# Substitutions in a helical minibinder against a Bacillaceae phosphoribosyltransferase domain-containing protein

The starting design was a 67-residue minibinder that laid two helices against a phosphoribosyltransferase domain-containing protein from Bacillaceae. All structures and binding outcomes here were predicted by computation, and none was measured.

Target sequence: MFNRSVYHYNPLLQEMITKWKYRGDYHICQSFEEAVEAAFKQYFVKTHPDAILVPIPLSAERLQERAFNQARVLADLLPYQSANALKRIHGEKQAKKTRQERIASVNPFVLEAPIKKNVILIDDIYTTGTTLRHAAKVLKQQGCPKVCSFTLAR

Starting design: SEENEEDFRNLQGLGAVLAKALRKILRAGRRGEISKARFRREMSAAMDLMGVAAKHFAKYLERVRNQ

Structure prediction before any mutation:
């Protein structure tokens, strides 16, 4: 699985993402939209013309803190069909869980319905790729032929 | 170096996004498309980001000068 991003992570970008994620800074968000769309077209339009966009879902805790999902907003900017196909299960490890219980609950995602087309996972920041690999594994196990990712930063 | 060139391209790209945002905010304000409170908030956010961008550009120039 490969990733493409619009920017390298840097402190200026972090400040701009903060302003963007509250949506109250609408024109900053709109200017990002133009840049994000241009980069996506450059990377994917010729090579993945029929792909489905799948945003990475926030946990219930994070959605309560943030009020919206940045990955979903990014997916809505793009000219491809999107599906909110992944849900997070309550997969946080409790301090009192046994080692075997922690191992059995490694992947936090479930897929609501199989997707048989190629998928581009959407998220805001690519760090280690663990979240994206977990999502890709669920999709491929349910019949998705190829999975790659597009993020705002890495 | 490649890191310095990448950092400069990132600063240019983000600077362009910010400049475009400022233009849109000013235009929306003159046209009455947003409230005075929203205009002030968006302008304040854009100006704060201009300050952050200036600091990063200064750090970049200092780094290049010392190579």

On the binder's first helix, Leu14 sat among the target's Tyr7, Leu12, Leu13, Met16 and Phe32. Farther along, Ala21 met target Ile28 and Ser31, while Lys20 and Lys24 formed salt bridges with target Glu34. On the second helix, Arg41 and Glu42 made polar contacts with the target's stretch from Gly24 to His27, and Leu49, Val52, Ala53 and His56 lined the target helix between Pro11 and Lys19.

Each design was compared with the baseline, meaning the best design up to that point, beginning with this one.

## Glu42Asp

The complex with the binder bearing Glu42Asp was predicted to be looser than with the baseline. Glu42 had rested against target Asp25 and His27, hydrogen-bonding to both the backbone and side chain of His27. Aspartate keeps the charge but is one carbon shorter, which may have placed that charge poorly. The variant had no reliable pose to confirm this, and glutamate stayed.

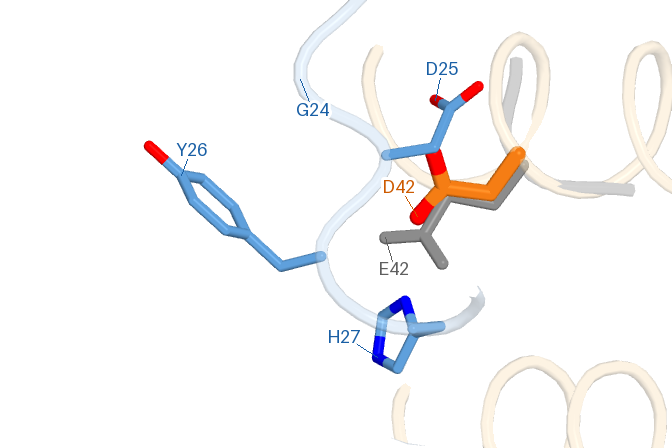
Glu42Asp beside target Gly24, Asp25, Tyr26 and His27, with the old side chain in gray, the new one in orange and target residues in blue. These views use one predicted model apiece and draw its polar contacts as dashes; the text goes by what most predictions agree on, which may be fewer bonds.

## Ala53Val

Relative to the baseline, Ala53Val improved predicted binding. Ala53, on the second helix, had lain against target Leu12, which the larger valine only grazed, so the local contact did not explain the gain. Elsewhere, binder Lys55 gained a salt bridge with target Glu15, and binder Ala45 and Val52 reached target Arg23 and Lys19, respectively. Binder Glu6 lost target His8, and binder Val17 lost target Met16. The branched side chain may have reseated the helices slightly. This design became the baseline.

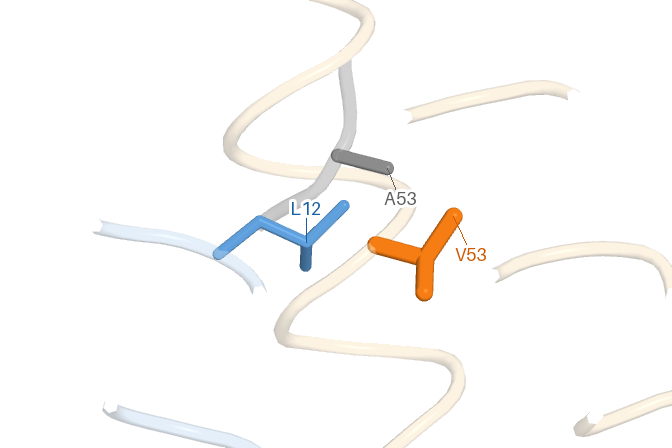
Ala53Val beside target Leu12.

## Glu42Asn

After Glu42Asn, the computed affinity was about the same. Asparagine touched target Asp25 but gave up glutamate's hydrogen bonds to His27, while binder Lys24 gained one to the backbone of target Gln30. Bonds to His27 thus seemed dispensable, perhaps because polar groups must shed water to form them, leaving little net benefit. The baseline was unchanged.

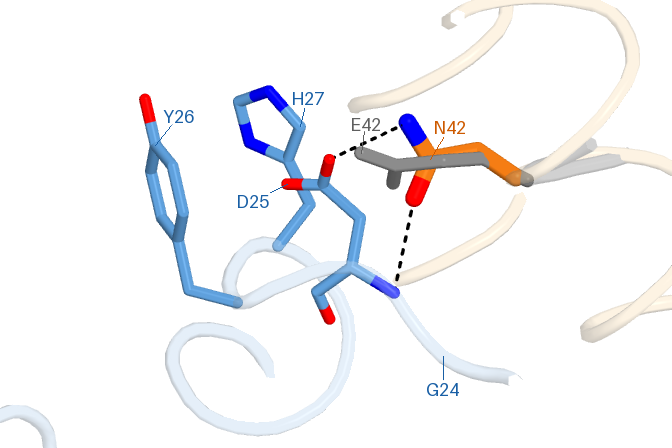
Glu42Asn near target Gly24, Asp25, Tyr26 and His27.

## Lys24Ala

With Lys24Ala, the modelled complex was looser than the baseline's. Both lysine and alanine touched target His27 from this first-helix position, so no lost partner accounted for the result. A methyl group offers less surface than lysine's long chain, however, and no positive charge to complement nearby target acids such as Glu34. Either could have mattered, and lysine was retained.

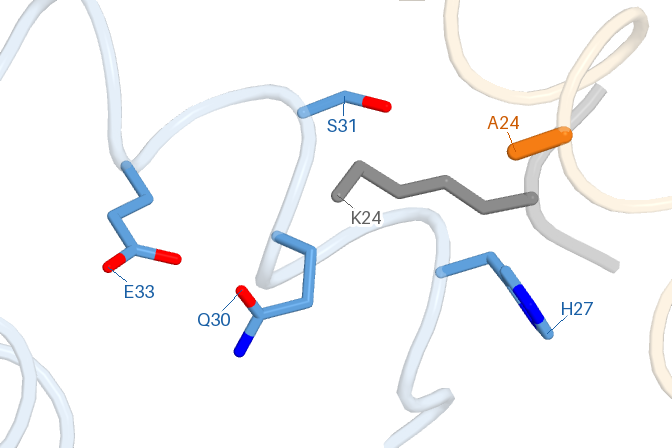
Lys24Ala with target His27, Gln30, Ser31 and Glu33.

## Ile25Asn and Ala28Ile

Together, Ile25Asn and Ala28Ile greatly reduced predicted binding. Near the end of the first helix, Ile25 had leaned on target His27, which Ala28 only brushed. The variant could not be placed with confidence. Losing a nonpolar contact with the histidine ring could have hurt, as could adding bulk beside it, but the two effects were not separable. Neither substitution was kept.

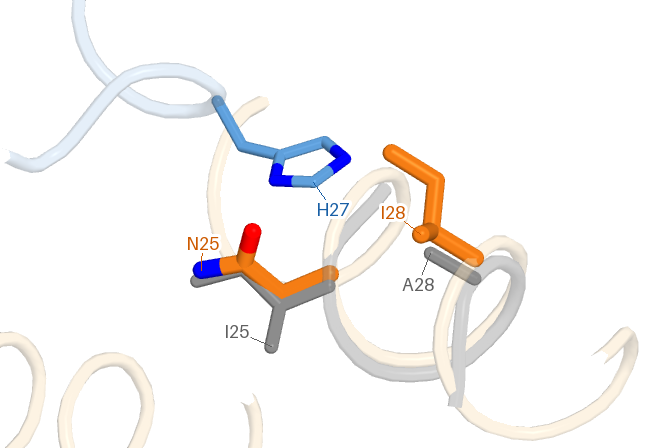
Ile25Asn and Ala28Ile near target His27, with the variant laid onto the earlier design's pose.

## Lys24Asn

After Lys24Asn, the expected affinity was lower. Asparagine still contacted target His27, as lysine had. With both alanine and a polar amide falling short, the position seemed to favor lysine's length, its charge or both, and polarity alone was no substitute. Lys24 stayed.

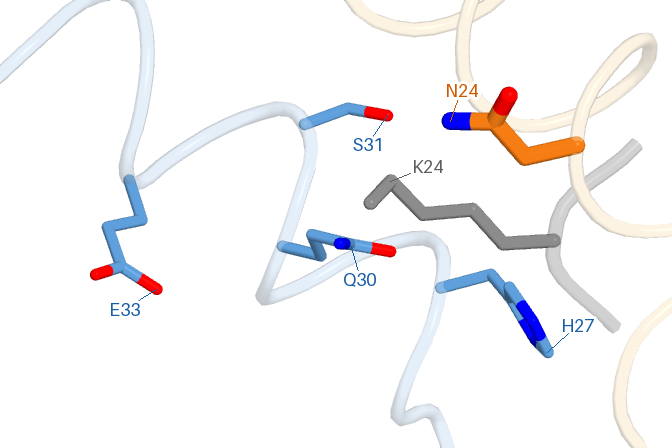
Lys24Asn with target His27, Gln30, Ser31 and Glu33.

## Glu42Leu

The complex bearing Glu42Leu was predicted to be about as tight as the baseline's. Leucine lay against target Asp25 and lacked glutamate's hydrogen bonds to His27. Binder Leu18, Ala21 and Lys24 also lost contact with target Met16, Ile28 and His27, respectively. Tolerance of both leucine and asparagine suggested that position 42 did not need a negative charge. With nothing gained, the baseline stood.

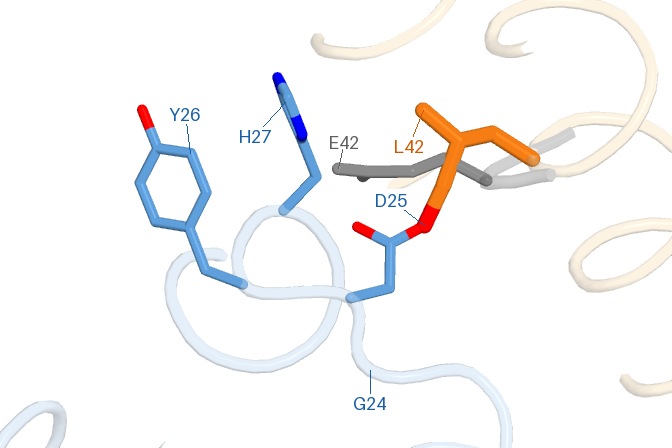
Glu42Leu beside target Gly24, Asp25, Tyr26 and His27.

## Arg41Lys

The modelled effect of Arg41Lys was to reduce binding. In the baseline, Arg41 reached from the second helix to hydrogen-bond with the backbone of target Arg23, whereas lysine scarcely touched that residue. Because the charge was conserved, the loss probably reflected the greater reach and multiple hydrogen-bond donors of arginine's guanidinium group. Arginine was kept.

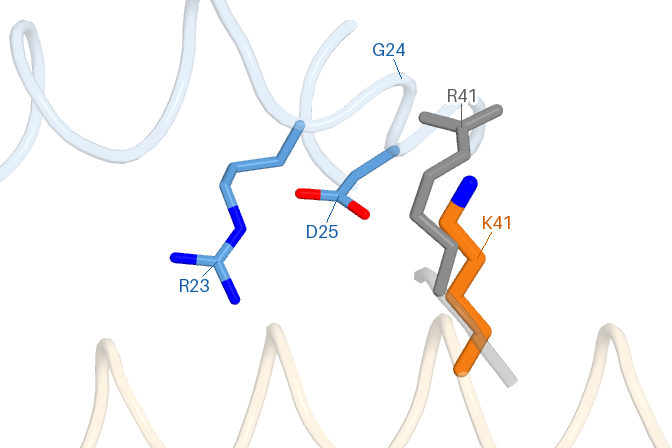
Arg41Lys near target Arg23, Gly24 and Asp25.

## Leu14Glu

After Leu14Glu, the predicted affinity was far lower. Leu14 had nestled among target Tyr7, Leu12, Leu13 and Met16, and no dependable pose emerged with glutamate. Burying a carboxylate in such a hydrophobic patch would strip away its water without supplying a countercharge, a likely reason for the drop. The substitution was discarded.

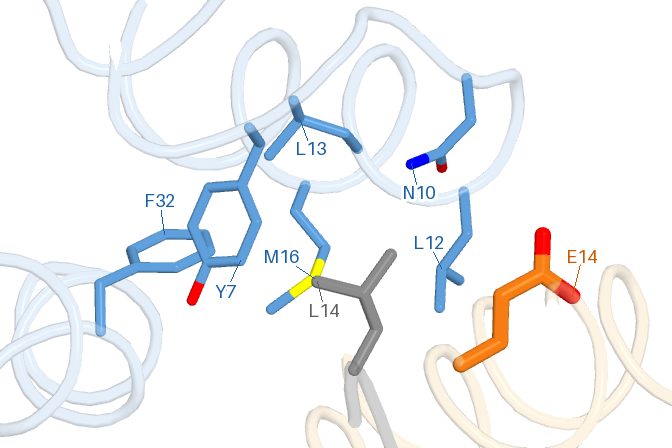
Leu14Glu among target Tyr7, Asn10, Leu12, Leu13, Met16 and Phe32.

## Lys20Ser and Ala46Leu

With Lys20Ser and Ala46Leu, the computed complex was essentially no tighter or looser than the baseline's. On the first helix, Lys20 had touched target Ser31 and paired with Glu34, whereas serine hydrogen-bonded to Ser31. On the second, leucine pressed against target Ile28, which Ala46 had hardly reached. Binder Lys24 took up a salt bridge with target Glu34. A flat result from a pair can mean two neutral changes or two opposing ones. The pair was not adopted.

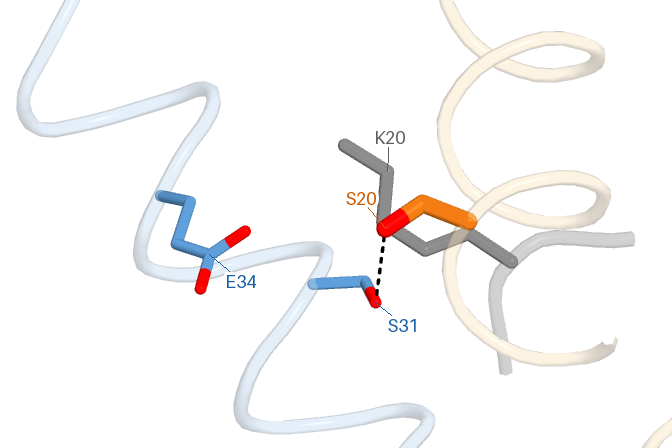
Lys20Ser, from the paired design, with target Ser31 and Glu34.

## Ala21Ile

Ala21Ile reduced predicted binding relative to the baseline. Ala21 had sat against target Ile28, close enough for a backbone hydrogen bond with target Ser31. So close an approach probably left little room for a branched isoleucine, although the variant's placement was too uncertain to show a clash. Alanine remained.

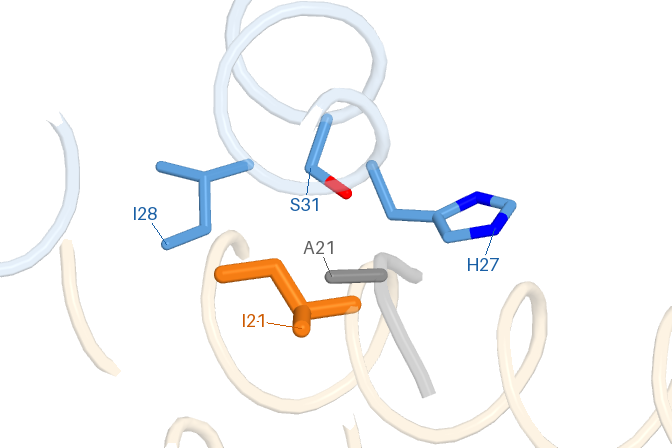
Ala21Ile beside target His27, Ile28 and Ser31.

## Leu18Lys

After Leu18Lys, the modelled affinity was much lower. Leu18, one helical turn from binder Leu14, had contacted target Met16. The lysine variant had no trustworthy pose, but it echoed Leu14Glu with the opposite charge, suggesting that this face of the first helix needed to stay nonpolar. Leucine was retained.

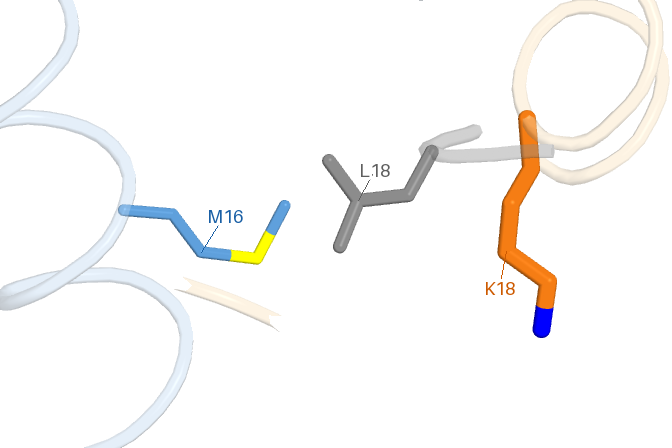
Leu18Lys near target Met16, with the variant superimposed on the earlier design's pose.

## Lys20Ser

The complex with the binder bearing Lys20Ser alone was predicted to be far tighter than with the baseline. Serine again traded lysine's salt bridge with target Glu34 for a hydrogen bond to target Ser31. Toward the binder's N-terminus, Glu6 regained contact with target His8, binder Asn10 bonded to that histidine's backbone, and binder Asp7 bonded to the target's own Asn10. Binder Leu14 and Ala45 lost target Leu13 and Arg23, respectively.

The smaller side chain may have let the first helix settle more favorably. Since the earlier pair was built on the same baseline, the comparison implied that Ala46Leu had cancelled this benefit. The new baseline carried Lys20Ser and Ala53Val.

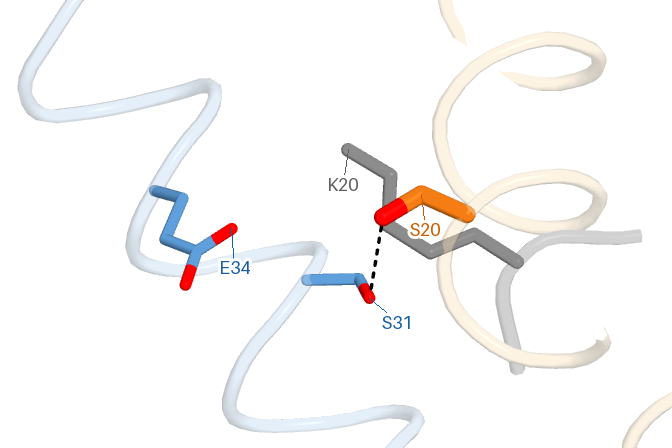
Lys20Ser with target Ser31 and Glu34.

## Val53Ala

The reversion Val53Ala did essentially nothing to computed binding. Val53 had by now come to rest on target Met16, and alanine returned to target Leu12. Binder Leu14, Val17 and Leu49 picked up contacts, while hydrogen bonds to target Asn10 disappeared. Valine's earlier advantage apparently depended on context and faded with Ser20 present. The baseline kept valine.

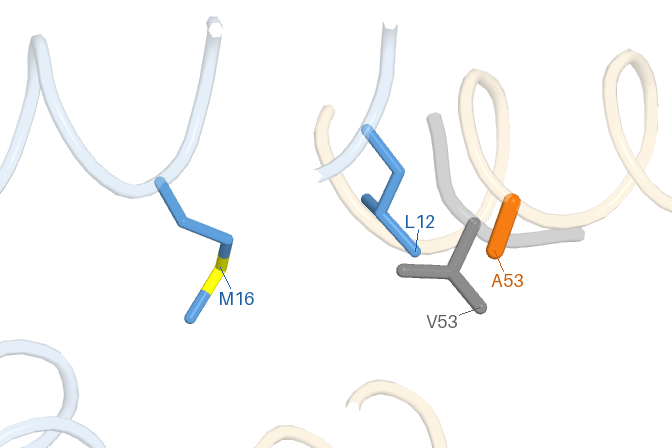
Val53Ala beside target Leu12 and Met16.

## Leu14Met and Glu42His

After Leu14Met and Glu42His, the predicted affinity was far lower. Methionine kept leucine's partners and added target Leu13 and Phe32. Histidine hydrogen-bonded to target Asp25, where glutamate had bonded to His27. Meanwhile, the N-terminal contacts that had arrived with Lys20Ser were lost, which may have contributed. Neither substitution could be blamed alone, and neither was kept. Touching more of the hydrophobic patch had not guaranteed a better design.

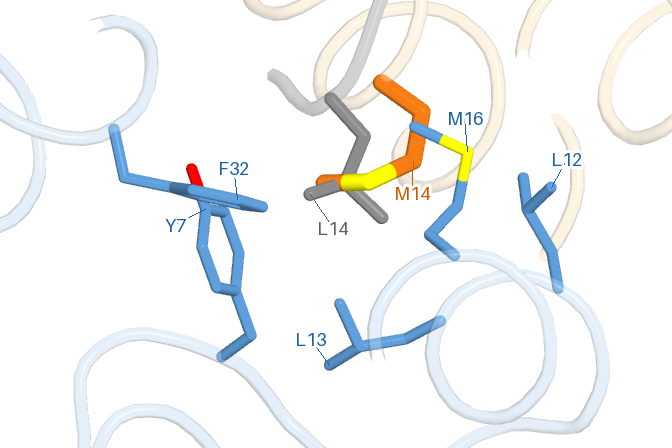
Leu14Met among target Tyr7, Leu12, Leu13, Met16 and Phe32.

## Val52Leu

With Val52Leu, the modelled complex was about as tight as the baseline's. From the second helix, leucine met the same target residues as valine, namely Glu15, Met16 and Lys19, while binder Val53 lost its contact with Met16. These flexible target side chains may have accommodated the extra carbon without rewarding it. Valine stayed.

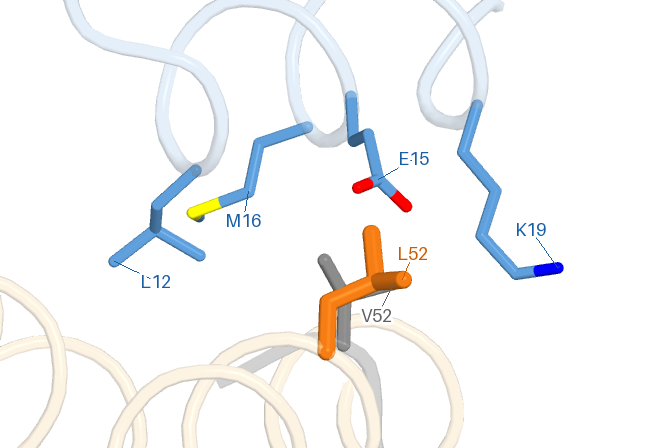
Val52Leu with target Leu12, Glu15, Met16 and Lys19.

## Ala46Met

Ala46Met sharply reduced predicted binding. Alanine already contacted target Ile28 in this baseline, and methionine found no additional partner. Binder Asp7 and Asn10 lost their hydrogen bonds to target Asn10, and binder Glu42 lost target Asp25. Taken with Ala46Leu, this suggested that bulk over Ile28 pushed the binder out of its preferred seat. Alanine was retained.

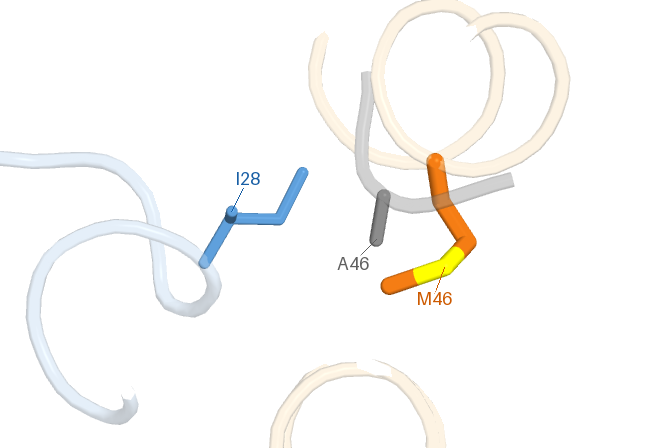
Ala46Met beside target Ile28.

## Glu6Leu and Arg38Glu

After Glu6Leu and Arg38Glu, the computed affinity was higher. Early in the first helix, leucine lay against target His8 as glutamate had, and binder Glu3 gained a hydrogen bond to that histidine. On the second helix, Arg38 had skimmed target Tyr26 and His27, whereas Glu38 made no lasting contact. Nearby, binder Glu42 added hydrogen bonds to the backbones of target Tyr26 and Ile28. Leucine may have suited the histidine ring, or removing arginine may have freed Glu42, but neither substitution was tested alone. Both were carried forward.

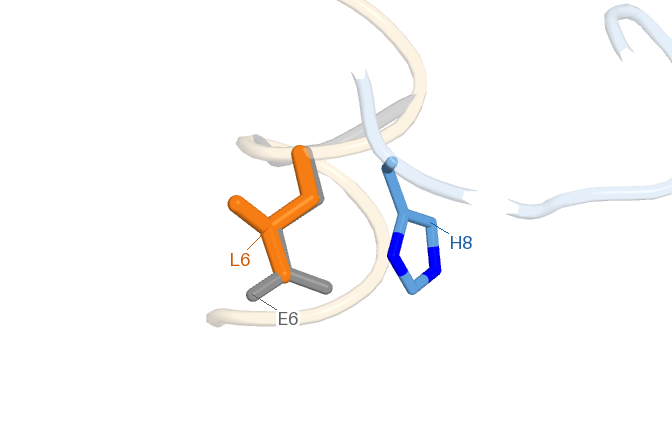
Glu6Leu beside target His8.

## The design with Glu6Leu, Lys20Ser, Arg38Glu and Ala53Val

The best design overall carried these four substitutions. It was predicted to bind far better than the start, and its interface was modelled with confidence.

Final design: SEENELDFRNLQGLGAVLASALRKILRAGRRGEISKAEFRREMSAAMDLMGVVAKHFAKYLERVRNQ

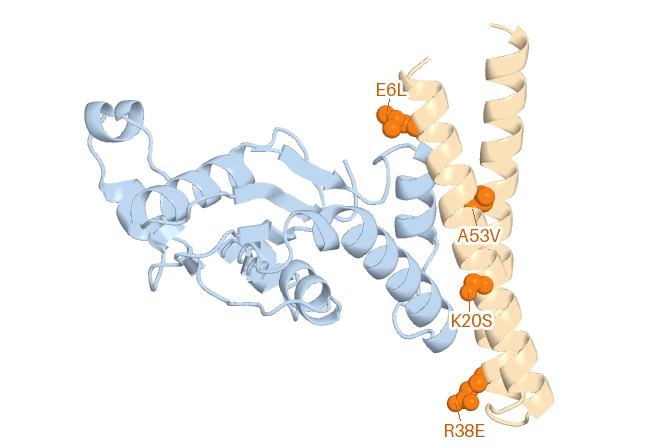
The whole final complex, with the target in pale blue, the binder in pale orange and the side chains that differ from the start as orange spheres.

## What this target wanted from a binder

The predictions favored a nonpolar center, with binder Leu14 on target Tyr7, Leu12 and Met16, and Leu18 alongside. A charge at either position was very costly. Binder Leu49, Val52 and Val53 also covered target Met16, though leucine at 52 was tolerated, as was alanine at 53 once Ser20 was present.

Around target Ile28 and Ser31, they favored small binder side chains: serine at 20, the clearest single gain, and alanine at 21 and 46. Toward the polar edge they preferred the long, positively charged Lys24 and Arg41. Binder position 42 accepted asparagine or leucine despite glutamate's hydrogen bonds, but fared worse with aspartate. Leu6 and Glu38 were supported only as a pair.

By these predictions, the main things to avoid were charge against the hydrophobic patch, bulk facing target Ile28, and shorter replacements for the binder's Lys24 and Arg41.